The target is an HPt domain-containing protein from Paracoccaceae.

Target sequence: MIDWQRVRDLRQEIGAEVFDQVVPLFLTEADEAVARLRVARTAPELRDALHALKGNALNLGFTDLARQCQTLETRAEAGETDLPLAEIYVTLHRSRALFLVNLPDLSD

Starting binder: SPPLFADTSGFSPEQKRRHFAKLRGHIRHIESVVRAKERRLAAVPSGSDEAEAIRFRIAEYKKIIARFRAQMQ

Modelled complex:
């Protein structure tokens, strides 16, 4: 579900203080991408929102979410608009919960 | 010490100076990380998965830098 090595690498590279402050921003940006996704009507709108959400998922190590976003982004690039977006919302919810519960353990 | 993205409108001139100096330090550090990743990017095949991951990471770090710079305007 979560690539914890990528999360540790991010924290090491930008520093713990910066990490603690930008993680909430990445989660907020994921919520904004979902908000765009919920109202998207055209294939380009869907593609762009899925691309943005994929980026936030990769930042946070949400590998299942990133995979789902990539699959649906590819379908939107092909012109599809009737996409099974409920999976995205469920996976983001689960990934956020798991991430936040385990985040304190990174200090080890 | 205040959060990195704090509203600084109520800060004294001394508080702003200390806060912005901290942000500039973080900017310099992350810029050095970006430069190292740009060097690695040039050393890997341009169509590889590693190249894509590096490009993505660089883009995200540049966004963090931009947010810090906006804080000081």
């Amino acid at each position: 579900m979560i690539d914890w090595q990528r999360v540790r690498d991010l924290r090491q590279e930008i520093g713990a203080e910066v990490f603690d402050q930008v993680v909430p921003l990445f989660l907020t940006e994921a919520d904004e991408a979902v908000a765009r996704l919920r109202v998207a009507r055209t294939a380009p709108e869907l593609r762009d929102a899925l691309h943005a959400l994929k980026g936030n998922a990769l930042n946070l190590g949400f590998t299942d979410l990133a995979r789902q976003c990539q699959t649906l982004e590819t379908r939107a690039e092909a012109g599809e608009t009737d996409l099974p977006l409920a999976e995205i919302y469920v996976t983001l919810h689960r990934s956020r919960a798991l991430f936040l519960v385990n985040l304190p353990d990174l200090s080890d | 010490s205040p959060p990195l993205f704090a509203d600084t409108s109520g800060f004294s001139p001394e508080q702003k100076r200390r806060h912005f100096a901290k942000l500039r330090g973080h900017i310099r550090h992350i810029e050095s990380v970006v430069r190292a990743k740009e060097r690695r990017l040039a050393a890997v095949p341009s169509g590889s998965d590693e190249a894509e991951a590096i490009r993505f990471r660089i883009a995200e770090y540049k966004k963090i830098i931009a947010r810090f710079r906006a804080q000081m305007q």

All structures and outcomes below were computed with a structural model, so they are plausible predictions that no experiment has checked.

The first round made the replacement F5S in a binder loop, where phenylalanine lay against target Q21, V22 and L25. The variant ranked far worse than its parent, the starting design, and was dropped. It could not be placed reliably on the target, probably because small, polar serine cannot cover that largely nonpolar patch.

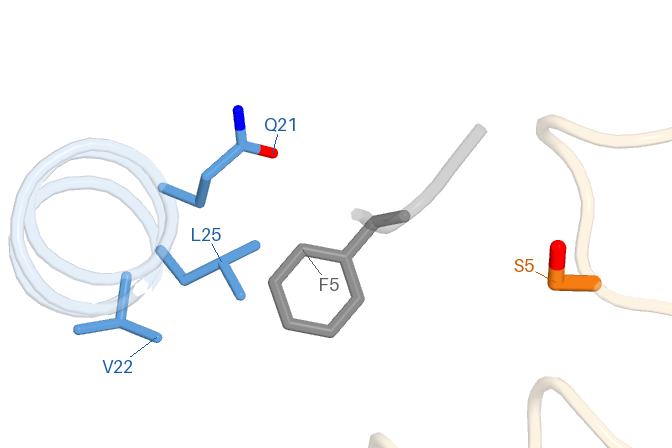
F5S overlaid on the parent's pose, with the old side chain gray, the new one orange, and target Q21, V22 and L25 blue. Each close-up shows one of several predicted models, with close polar atoms joined by dashes; the text counts only contacts that most of the models share.

H29R changed a histidine in the binder's first helix that hydrogen-bonded to the backbone of target E13. This design outperformed the parent in silico by a wide margin and took its place. Arginine bonded to the backbones of target Q12 and E13 and rested against I14. A target helix ends here, and its exposed carbonyl oxygens likely welcome a long, positive side chain.

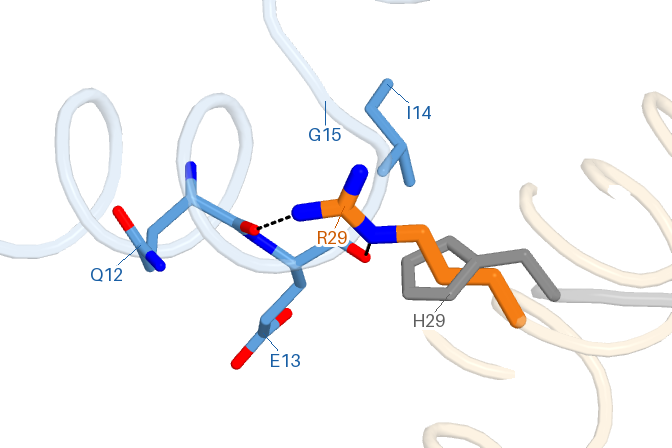
H29R beside target Q12, E13, I14 and G15.

In the binder's second helix, F56T replaced a ring that covered target H51, K54, G55 and L58. It ranked far worse, and F56 stayed. No dependable arrangement of the complex emerged, suggesting that threonine is too short to fill the space over the target's glycine.

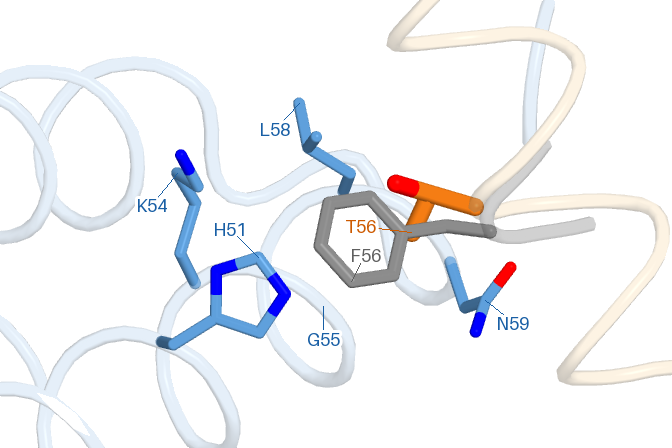
F56T overlaid on the parent's pose, near target H51, K54, G55 and L58.

R29V exchanged the binder's new arginine, which reached target Q12, E13 and I14, for valine. The variant underperformed heavily in silico and was discarded. Its placement was uncertain, plausibly because valine offers the helix end neither reach nor charge.

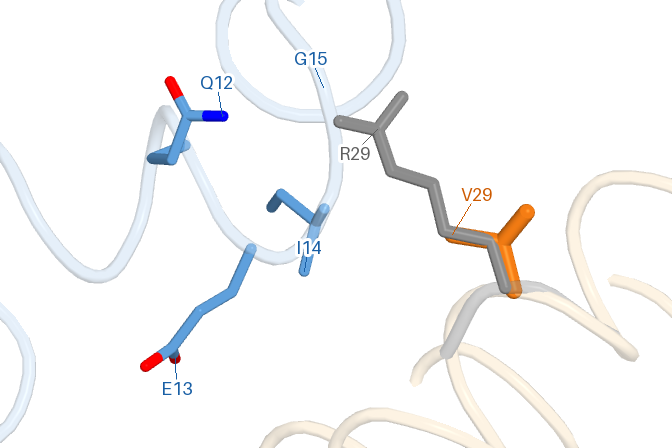
R29V overlaid on the parent's pose, near target Q12 through G15.

Back in the binder loop, L4Y altered a leucine that touched target E17, V18 and Q21 and made a backbone hydrogen bond to Q21. The result ranked far worse, so leucine remained. Tyrosine sat farther along the target, against P24 and L25, and hydrogen-bonded to T28. Other contacts shifted too, with binder F5 losing target V22. The ring may have been too large for leucine's site.

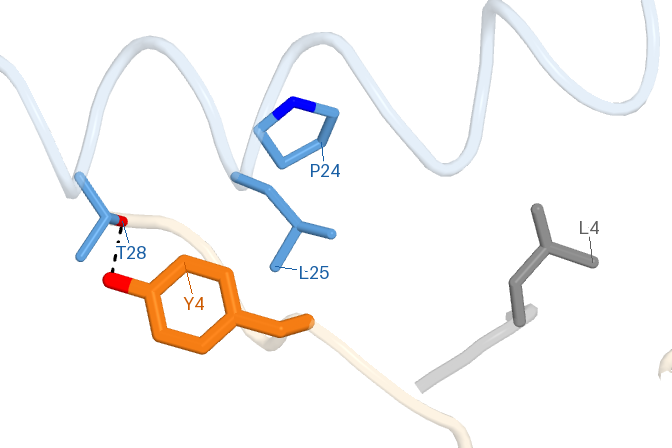
L4Y near target P24, L25 and T28, with the parent overlaid on the new pose.

K22M replaced a lysine in the binder's first helix that formed a salt bridge with target E17. It ranked far worse and was set aside. Methionine only grazed target E17 and Q21, and binder H26 lost its hydrogen bond to E17. Since the two side chains are similar in size, the missing charge is the likely cause.

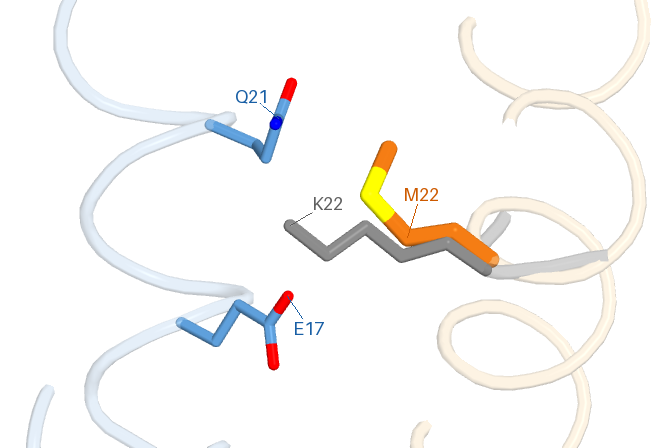
K22M near target E17 and Q21, with the parent overlaid on the new pose.

The next round tried R67Y in the second helix, where arginine lay against target L25 and paired with E29. The ranking was essentially unchanged, and the parent stood. Tyrosine kept the L25 contact without the salt bridge, so that charge pair apparently contributed little.

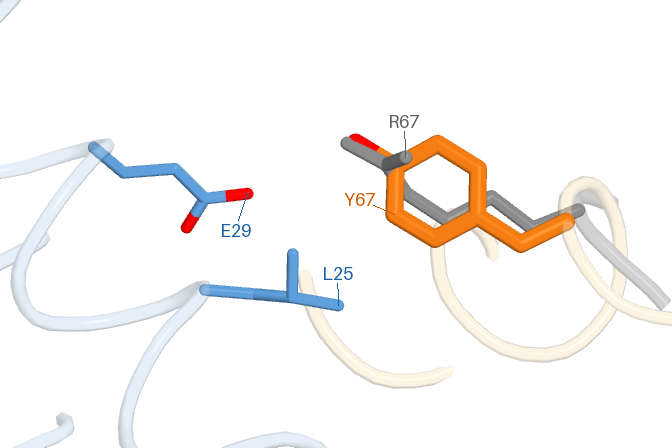
R67Y beside target L25 and E29.

Q71V changed a glutamine near the end of the binder's second helix that had no lasting contact with the target. The variant ranked better and became the parent. Valine made no lasting contact either, so the interface does not explain the gain.

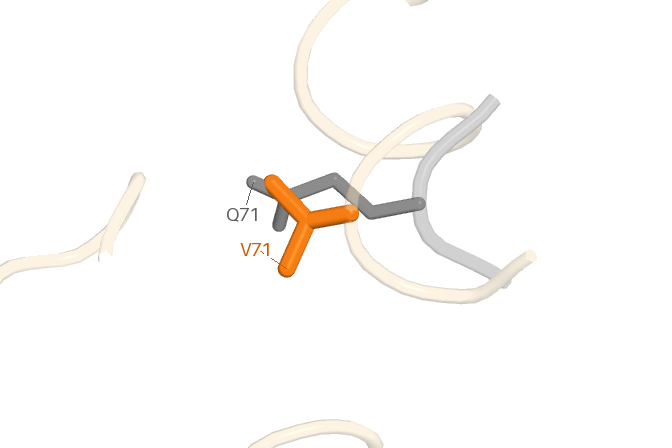
Q71V, with no target residue near enough to draw.

In the first helix, H26F replaced a histidine that hydrogen-bonded to target E17 and touched V18. This design ranked far worse and was not kept. The model found no trustworthy placement for it. Phenylalanine is larger and cannot donate that bond, which may make it a poor neighbor for the glutamate.

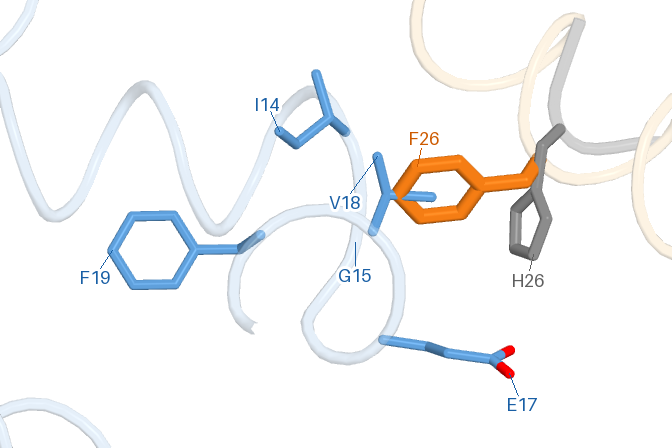
H26F overlaid on the parent's pose, near target I14, E17 and V18.

L4G removed the binder side chain nestled among target E17, V18 and Q21. In silico it underperformed the parent severely, and leucine was retained. The complex had no reliable geometry, perhaps because glycine both gives up the packing and loosens the loop.

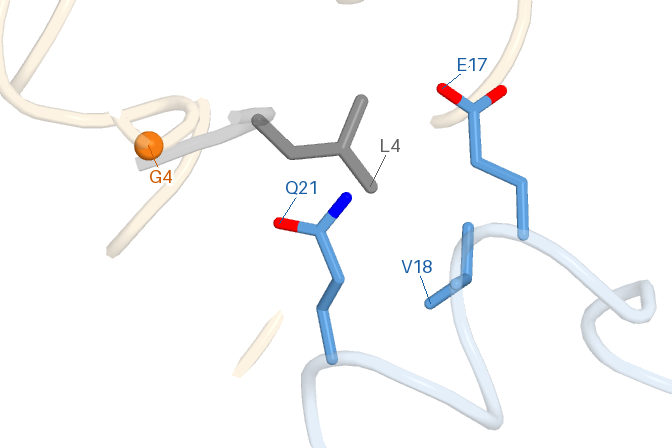
L4G overlaid on the parent's pose, near target E17, V18 and Q21.

R29E reversed the charge of the binder residue bonded to the backbones of target Q12 and E13. It ranked far worse and was dropped. No convincing complex was predicted. Glutamate would probably be repelled by both the helix-end carbonyls and the acidic side chain of E13.

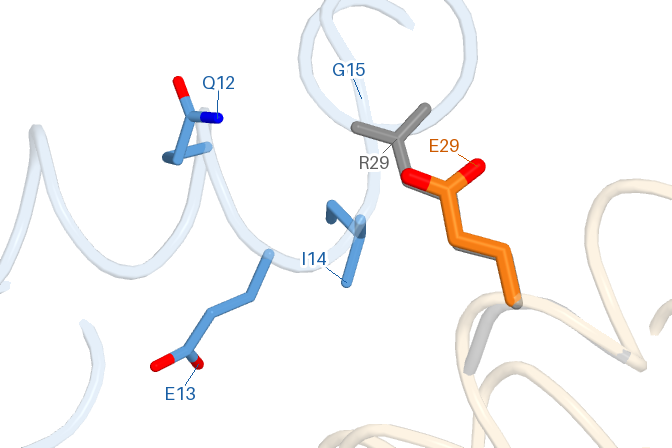
R29E overlaid on the parent's pose, near target Q12 through G15.

R29K put lysine in place of the same arginine, with its backbone bonds and its contact with target I14. The two designs ranked about level, and arginine stayed. Lysine only brushed target Q12 through G15, which suggests that a long, positive side chain matters more here than any particular hydrogen bond.

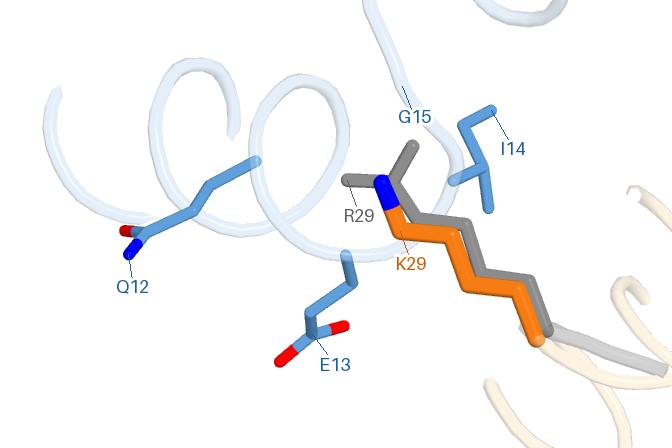
R29K beside target Q12, E13, I14 and G15.

F56S returned to the binder ring spanning target H51, K54, G55 and L58. The variant ranked worse, leaving the parent in place. Serine kept only L58 of those contacts and hydrogen-bonded to target N59, while binder K63 lost its salt bridge to target E29. The new bonds apparently could not repay the lost ring, though the contacts do not show why serine cost less than threonine.

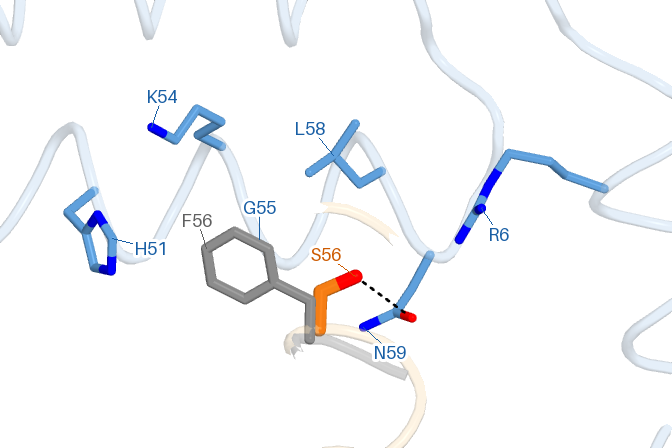
F56S among target H51, K54, G55, L58 and N59.

E60M replaced a glutamate in the binder's second helix that touched target F26 and N59 and sat close to E29. It outperformed the parent in silico and was carried forward. Methionine kept F26 and N59 and added target L10. Binder F56 gained a backbone hydrogen bond to N59, binder H26 lost its bond to target E17, and binder R29 moved its backbone bonding to target I14. Relief of charge repulsion and better nonpolar packing may both have helped.

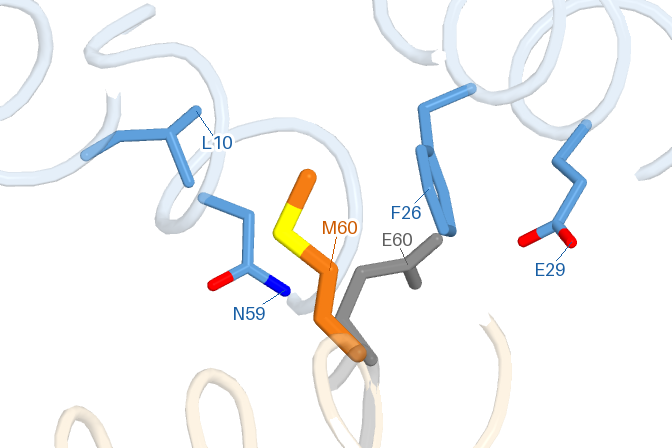
E60M among target L10, F26, E29 and N59.

With L4Q, a polar residue replaced the loop leucine lying against target E17, V18 and Q21. This ranked worse and was not adopted. Glutamine still touched E17 and Q21 and hydrogen-bonded to E17, but lost V18 and the backbone bond to Q21. Taken with tyrosine and glycine, it points to a preference for a medium-sized nonpolar side chain.

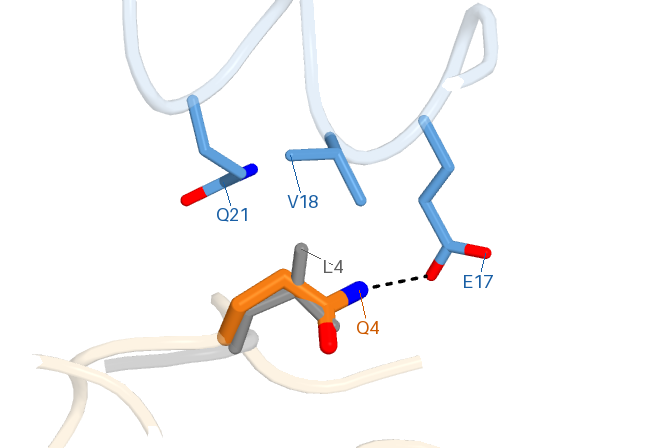
L4Q beside target E17, V18 and Q21.

E52W changed a second-helix glutamate that formed a salt bridge with target K54. The ranking hardly moved, so the parent was kept. Tryptophan leaned on target H51 instead, and binder R29 lost its bond to target I14. The new packing may have roughly offset the losses.

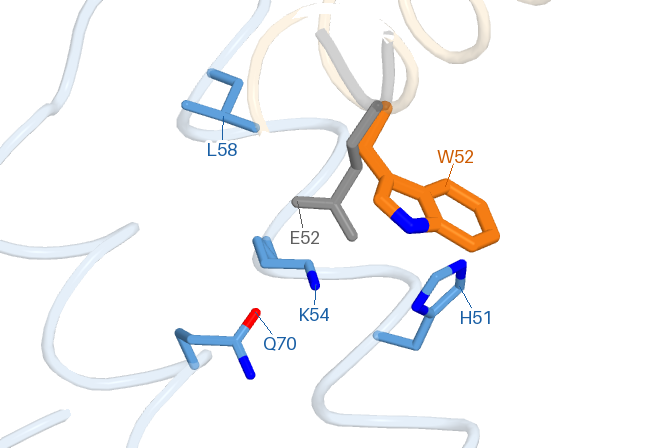
E52W near target H51, K54, L58 and Q70.

F68L shrank a second-helix side chain that touched target V18. The variant ranked on a par with the parent, which remained. Leucine made no consistent target contact, but binder H26 regained its bond to target E17 and binder I64 reached target I14, possibly compensating.

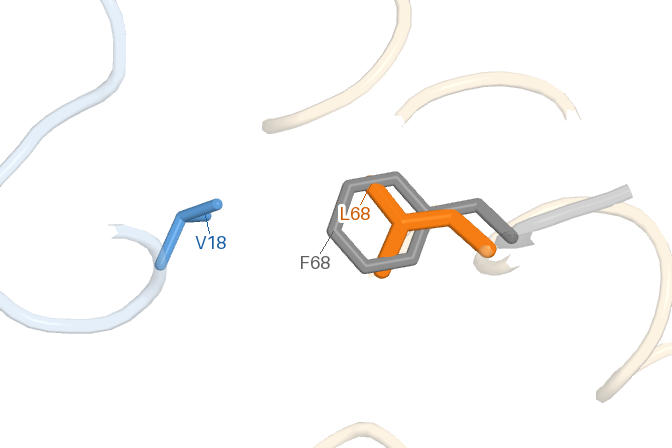
F68L beside target V18.

R67K altered a binder arginine whose only steady partner in this parent was target L25. It made no appreciable difference to the ranking and was not taken up. Lysine touched L25 just as tyrosine had, implying a tolerant position.

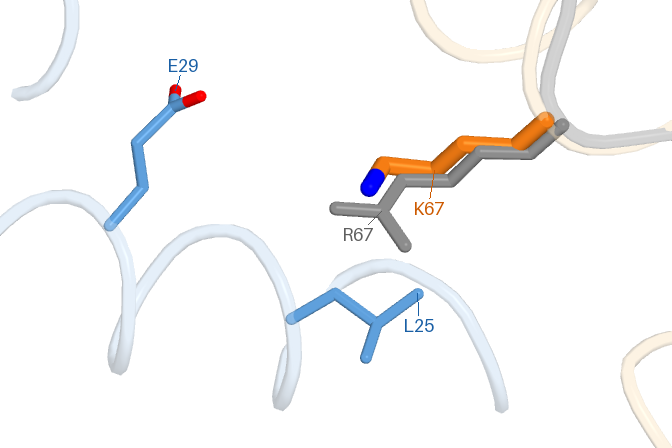
R67K beside target L25 and E29.

The best design overall carried H29R, Q71V and E60M. It ranked far better than the start, and its interface was predicted with confidence.

Final binder: SPPLFADTSGFSPEQKRRHFAKLRGHIRRIESVVRAKERRLAAVPSGSDEAEAIRFRIAMYKKIIARFRAVMQ

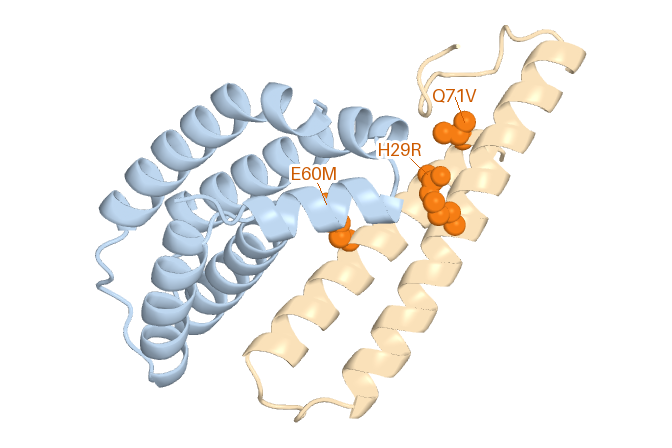
The final complex, with the target pale blue, the binder pale orange and the side chains that differ from the start as orange spheres.

The predictions favor a binder that covers this target's nonpolar patches with well-fitted side chains: leucine at position 4 against target V18, phenylalanine at 5 against V22 and L25, and phenylalanine at 56 over G55 and L58. At binder position 60, facing target L10 and F26 near the acidic E29, they prefer methionine to glutamate. The favored polar residues are a long, positive one at 29 for the target's helix end, with lysine at 22 and histidine at 26 beside target E17.

Binder positions 52, 67 and 68 tolerated the replacements tried, and valine was favored at 71 for reasons the contacts leave open. The predictions argue against small polar residues at 5 or 56, a bulky, polar or absent side chain at 4, nonpolar replacements at 22 or 26, and a short or acidic residue at 29.